The target was a polyketide cyclase/dehydrase, possibly a single domain of the full protein. Its binding site combined a hydrophobic patch, formed by a helix and neighbouring loop, with a strand edge and several arginines.

Target sequence: MASAEHEVFIRRDAMAVYLYLMDATNLPHWREAVRSVKLVQGSAGTKGAMYRKMVAGRSGLSIPAELEITQARPGAEIQFRVTSGPSNRSGGYYLSTENDGTRLRYALEARPEGSFSFLDRFGVLNRIAQRRVRAEVSQLDRLKDVLELQTVS

The starting design was a 70-residue minibinder: PSAPEIRIEIILLILSIIRIIRALIQTLFLGPEGLEESEEARREDIRMLLDALRRTIRELREAIEELRRQ

Two binder helices and their connecting loop met this site. The first helix ran from target L119 to R58, the loop lay near target E32 and R132, and the second helix covered target F122, V124 and I128. All structures and binding changes described here were predicted by computation, not measured. Each trial made one or more swaps in the best binder so far, called the reference.

## Trial 1: Swaps on both helices

R19D/F29R/E39D/R42K came out ahead in the prediction and became the reference. Binder D19 kept the hydrogen bond to the target F116 backbone but no longer reached L119 or L125. Binder R29 retained the backbone pairing with target R58 and added packing against I63. Positions 39 and 42 both let go of target R58, removing a salt bridge but also a close approach of positive charges. Relief of that repulsion may have helped, although no swap was tested alone.

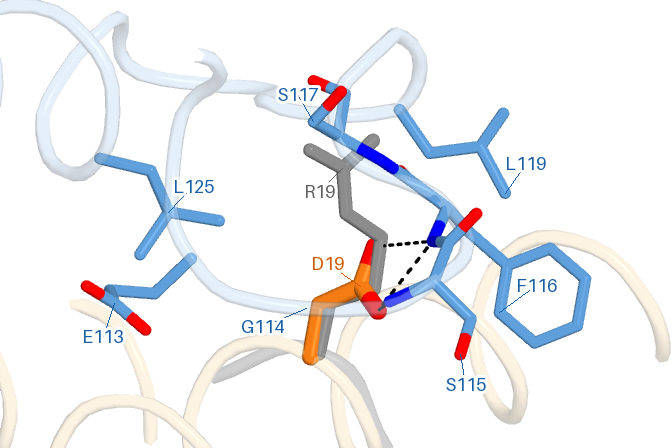
R19D near target F116, L119 and L125, with the old side chain in gray, the new one in orange and target residues in blue. In every panel, a dashed line is a polar contact in that particular model; some don't hold up in repeat predictions, and the text doesn't count them.

## Trial 2: Positions 16, 29, 30 and 55

With S16A/R29N/L30E/R55E, predicted binding was reduced. Binder A16 lacked the hydroxyl that had bonded to the target L119 backbone, and neither N29 nor E30 packed against target I63. Binder E55 still rested on target F122. Placing a carboxylate where leucine had covered a nonpolar surface was one plausible cost among several.

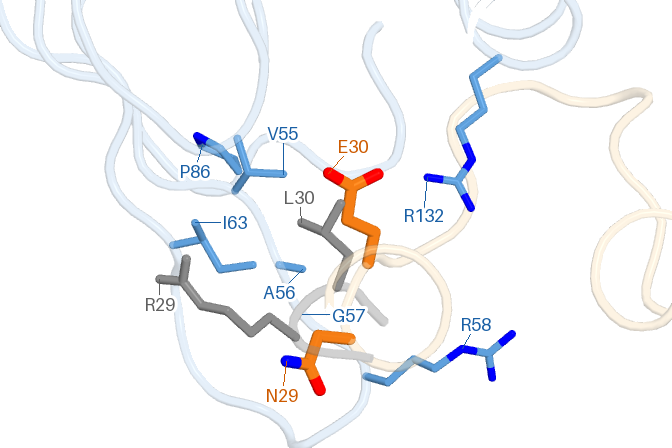
L30E and R29N beside target R58, I63 and P86.

## Trial 3: An aromatic ring at 30

L30F alone caused a large predicted loss. Phenylalanine touched target I63 and P86 just as leucine had, while binder E36 lost its hydrogen bond and packing with target E32. The local contacts did not explain the size of the loss, though a broad, rigid ring may have fitted less well and disturbed the adjoining loop.

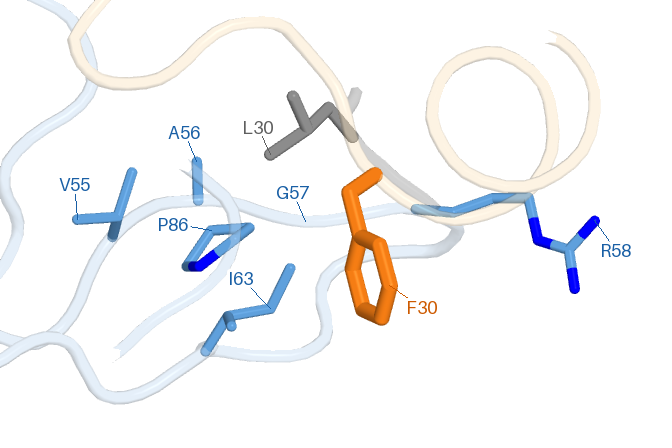
L30F with target I63, P86 and the V55 to R58 strand.

## Trial 4: Positions 27 and 35

The modelled interface deteriorated sharply with T27Q/L35E. In the reference, binder T27 hydrogen-bonded to target R132 and binder L35 lay against the same arginine. Afterwards Q27 had no stable partner, and E35 only grazed target A33. Arginine offers both a polar tip and a nonpolar stem, and releasing these contacts together probably contributed.

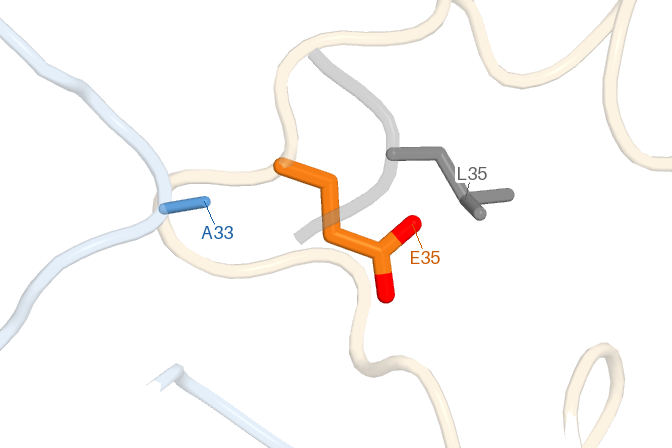
L35E near target A33, with the old binder superimposed on the new pose.

## Trial 5: Positions 16, 19, 31 and 56

S16Q/D19T/G31A/T56V came out behind in the prediction. Binder Q16 hydrogen-bonded to target R121 instead of the L119 backbone, and T19 lost the bond to target F116. Meanwhile A31 paired with the target A56 backbone and V56 settled against target F122. These additions apparently did not offset the losses, which included the salt bridge from binder E36 to target R31.

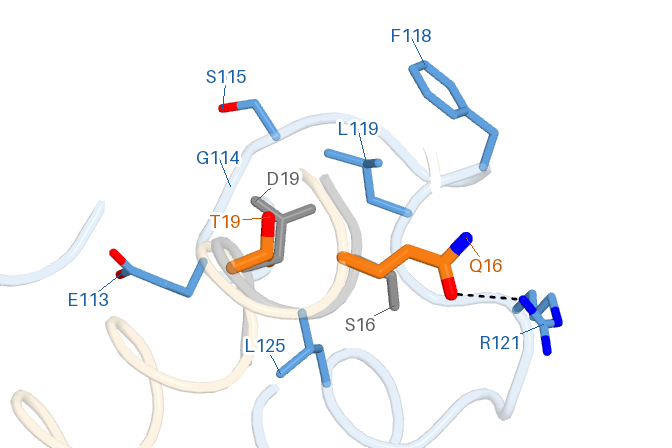
D19T and S16Q near target L119, R121 and L125.

## Trial 6: A shorter acid at 37

E37D left predicted binding essentially unchanged and was not kept. Glutamate had formed a salt bridge with target R131 and touched A135, whereas aspartate paired with target R131 and R132. Other loop contacts were both made and broken. Preserving the negative charge beside these arginines may have made the shorter side chain acceptable.

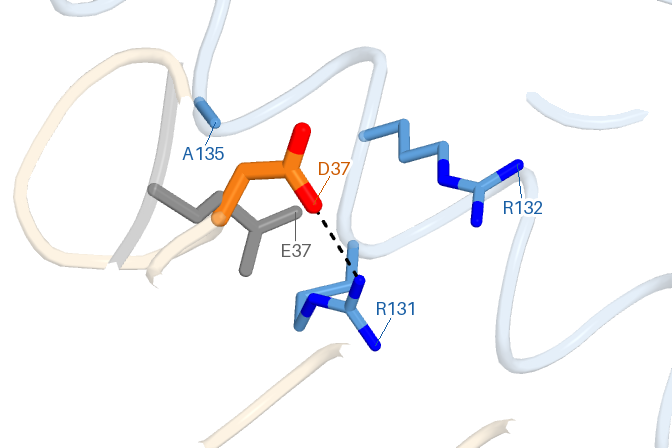
E37D with target R131, R132 and A135.

## Trial 7: Positions 19 and 59

D19R/E59D improved the modelled interface, and both swaps entered the reference. The restored R19 kept the hydrogen bond to the target F116 backbone and again lay across target L119 and L125. Binder D59 preserved the salt bridge with target R121. Arginine's long aliphatic stem offered the more visible explanation, but a contribution from D59 could not be excluded.

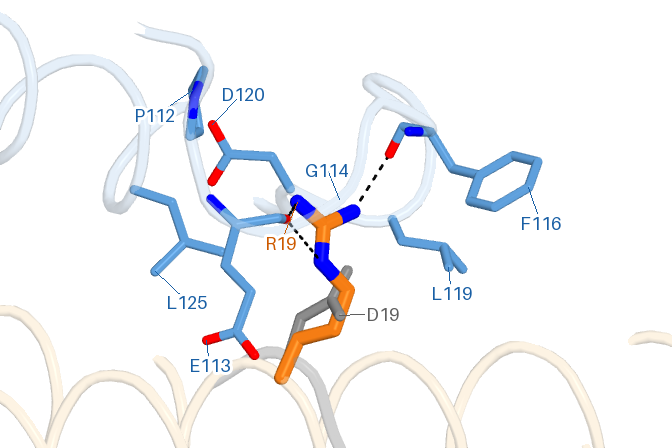
D19R beside target F116, L119 and L125.

## Trial 8: Position 22 and the loop

R22H/E33D/G34W/E36F fell far behind in the prediction. Binder H22 lost a salt bridge to target E113, and D33 exchanged one with target R35 for a place beside the like-charged target E32. Binder F36 touched target Q139 but gave up the salt bridge to R31 and the hydrogen bonds to the E32 and A33 backbone. New packing of W34 against target A33 and V55 seemed a poor substitute for this polar network.

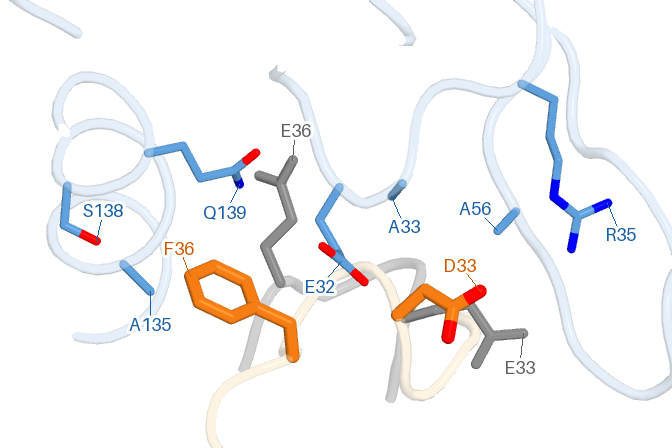
E36F and E33D among target E32, A33, R35 and Q139.

## Trial 9: Positions 19 and 30

R19T/L30E produced a predicted loss. The short T19 made no bond to target F116 and scarcely reached L119 and L125. Binder E30 stayed against target I63 but left P86. Both swaps reduced coverage of nonpolar target side chains, so either could have been responsible.

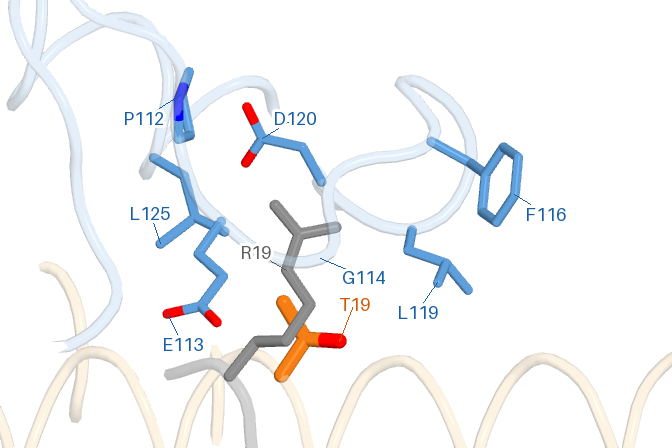
R19T near target F116, L119 and L125.

## Trial 10: Positions 30, 36, 37 and 55

For L30K/E36T/E37W/R55V, predicted binding was greatly reduced. Binder K30 moved from target I63 and P86 to G57. Binder T36 hydrogen-bonded to target E32 but had no charge to pair with R31. Binder W37 lay against target R132 instead of R131, and V55 remained on target F122. The swaps at 30 and 36 surrendered the most and were the likeliest causes.

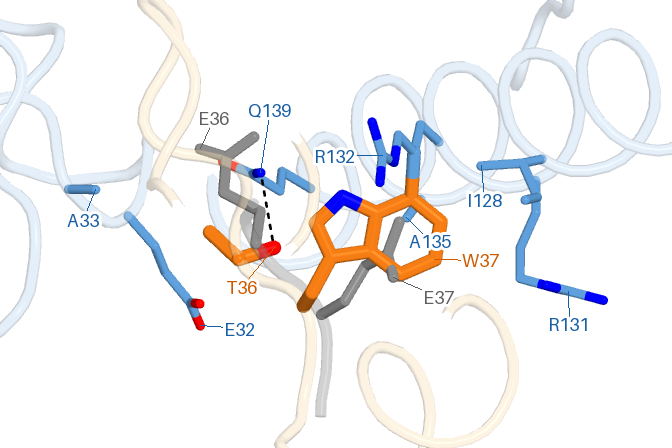
E36T and E37W with target E32, A33, R131 and R132.

## Trial 11: Larger side chains at 16 and 31

S16W/G31E led to a large predicted loss. Tryptophan spread over target L119, D120 and R121 without serine's hydrogen bond, and E31 touched target G57. At the same time, binder L12, L15 and R19 all lost their packing with target L119. The bulky indole may have displaced them, although replacing a flexible loop glycine could also have mattered.

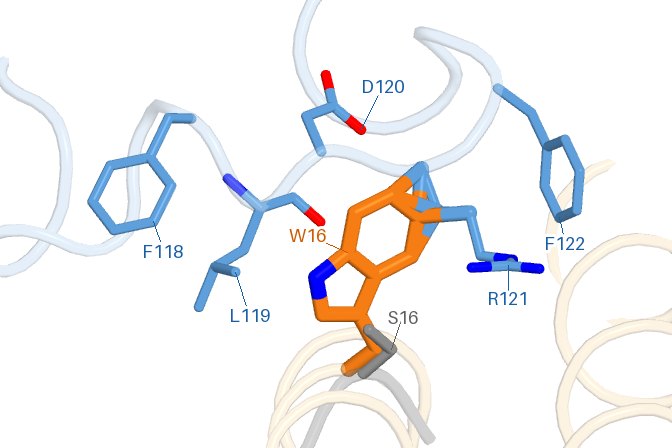
S16W beside target L119, D120 and R121.

## Trial 12: Leucines at 16 and 19

S16L/R19L came out about level in the prediction, so the reference stood. Both positions lost their hydrogen bonds to the target backbone. However, L16 packed against target L119 and R121, and L19 against target F116, L119 and L125. Hydrophobic contact of suitable size could apparently stand in for polar bonding on this patch.

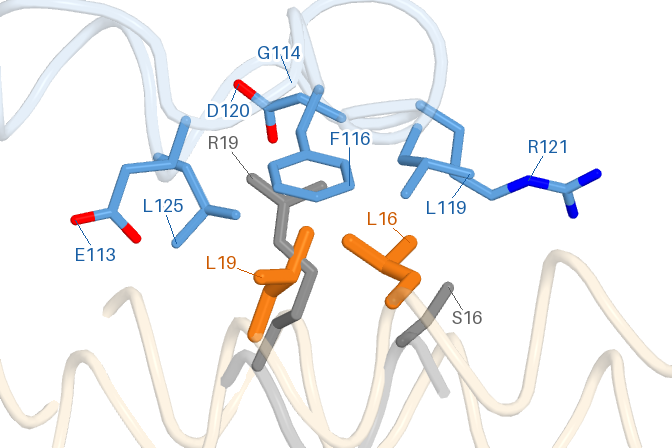
R19L and S16L with target F116, L119, R121 and L125.

## Trial 13: An amide at 33

E33N made little difference to predicted binding and was set aside. The salt bridge with target R35 gave way to contact with target E32, while binder G31 gained a backbone hydrogen bond to target A56. Either the bridge contributed little, as is common for exposed charge pairs, or the new contacts compensated.

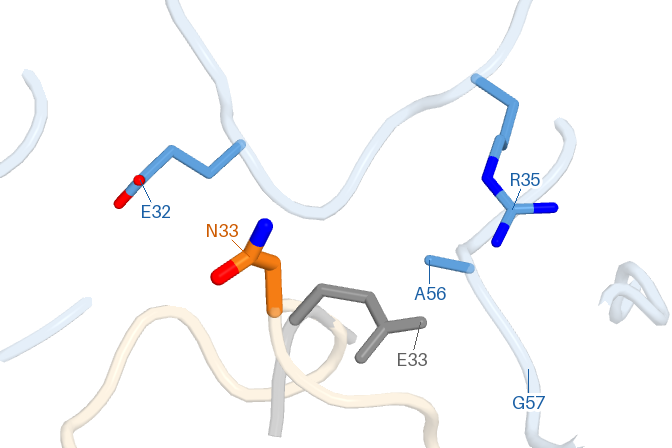
E33N near target E32, R35 and A56.

## Trial 14: Alanine at 16

With S16A alone, predicted binding was about the same, and serine was retained. Alanine still touched target R121 but could not hydrogen-bond to the target L119 backbone. That bond therefore seemed dispensable, suggesting that the loss in trial 2 had depended on the other swaps.

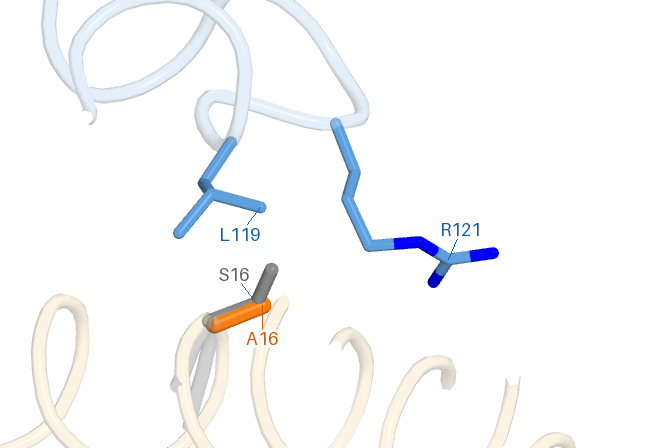
S16A beside target L119 and R121.

## Trial 15: Threonine at 42

K42T gave a predicted gain and was carried forward. Lysine had held no lasting target contact, and threonine only brushed target R58. The new bonds appeared elsewhere: the binder L28 backbone hydrogen-bonded to target R58, and binder L30 paired with that arginine's backbone. Removing a long, positive side chain nearby may have let the target arginine settle against the end of the first helix.

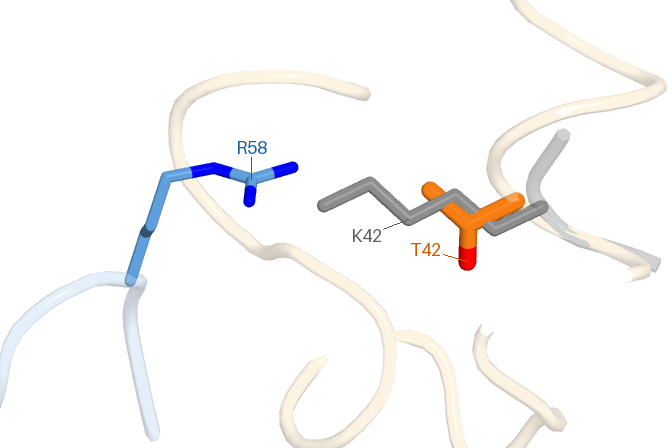
K42T near target R58.

## Trial 16: Positions 34 and 35

Under G34S/L35P, the modelled interface deteriorated. Binder S34 met target A135 and Q139, away from the strand that glycine had skirted, and P35 touched target E32 where leucine had rested on R132. Binder T27 also lost its hydrogen bond to target R132. Both swaps restrict backbone freedom, so they probably reshaped the loop.

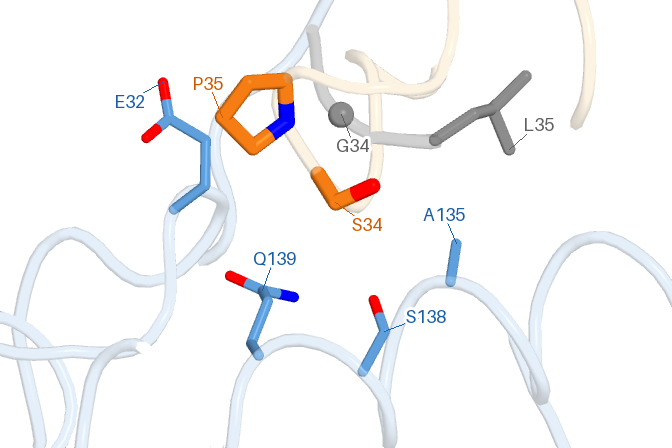
G34S and L35P near target E32, A135 and Q139, with the old binder overlaid on the new pose.

## Trial 17: Proline at 36

E36P came out far behind in the prediction. Glutamate had formed a salt bridge with target R31 and hydrogen bonds to the target E32 and A33 backbone, whereas proline kept only packing against E32. This single swap supported a role for position 36 in trials 8 and 10, although proline's rigidity may have added to the cost of losing the carboxylate.

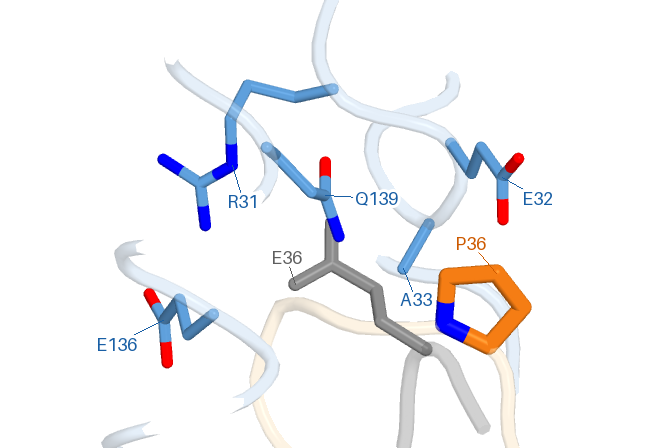
E36P with target R31, E32 and A33.

## Trial 18: Tyrosine at 12

L12Y left predicted binding much as it was and was not adopted. Tyrosine maintained leucine's contact with target L119 and also reached F118, but extra contact at this end of the interface appeared to add little.

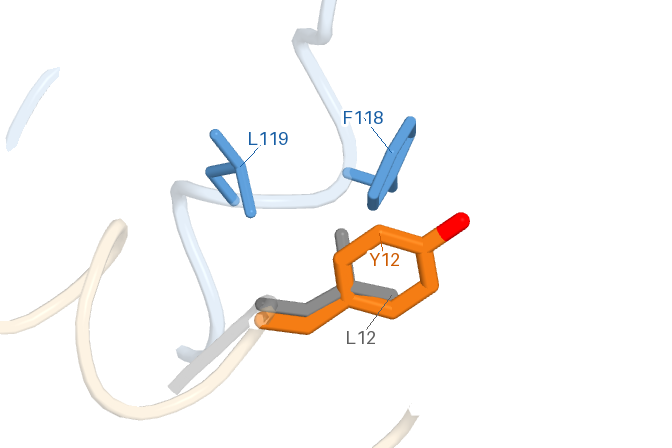
L12Y beside target F118 and L119.

## The resulting design

The best design was the reference set in trial 15: PSAPEIRIEIILLILSIIRIIRALIQTLRLGPEGLEESDEATREDIRMLLDALRRTIRDLREAIEELRRQ

It differed from the start by F29R/E39D/R42T/E59D. Its predicted binding was greatly improved, and its interface was modelled with confidence.

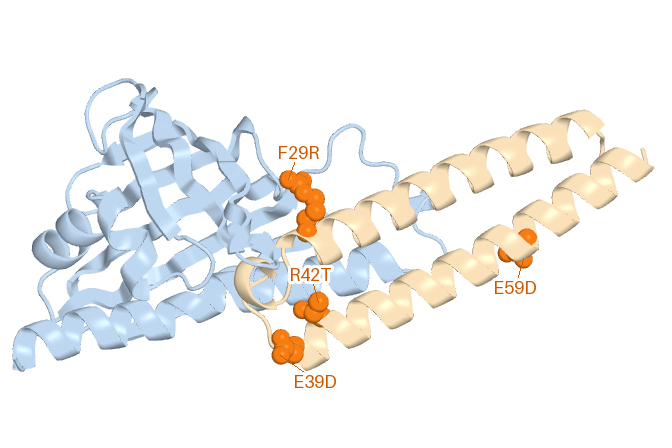
The whole final complex, with the target in pale blue, the binder in pale orange and side chains that differ from the start as orange spheres.

The predictions favored, most clearly, leucine at binder position 30 against target I63 and P86, and glutamate at 36 to engage target R31 and the adjoining backbone. Every variant that replaced either fell behind, including the single swaps L30F and E36P. Evidence from combined swaps also favored keeping binder T27 and L35 on target R132, and a side chain at 19 able to cover target L119 and L125, such as arginine or leucine.

Around target R58, the preferred arrangement used backbone hydrogen bonds from binder positions 28 to 30, with a small, neutral threonine at 42 instead of lysine. The best design also set acids at 37 and 45 against target R131 and R132, and another at 59 against target R121. Its nonpolar M48, L49 and A52 covered target V124 and I128, although these and D45 were never varied.

Binder positions 12, 16 and 33 tolerated moderate changes. The predictions argued against aromatic or charged residues at 30 and proline at 36, and, less certainly because the swaps came in pairs, against proline at 35 and tryptophan at 16.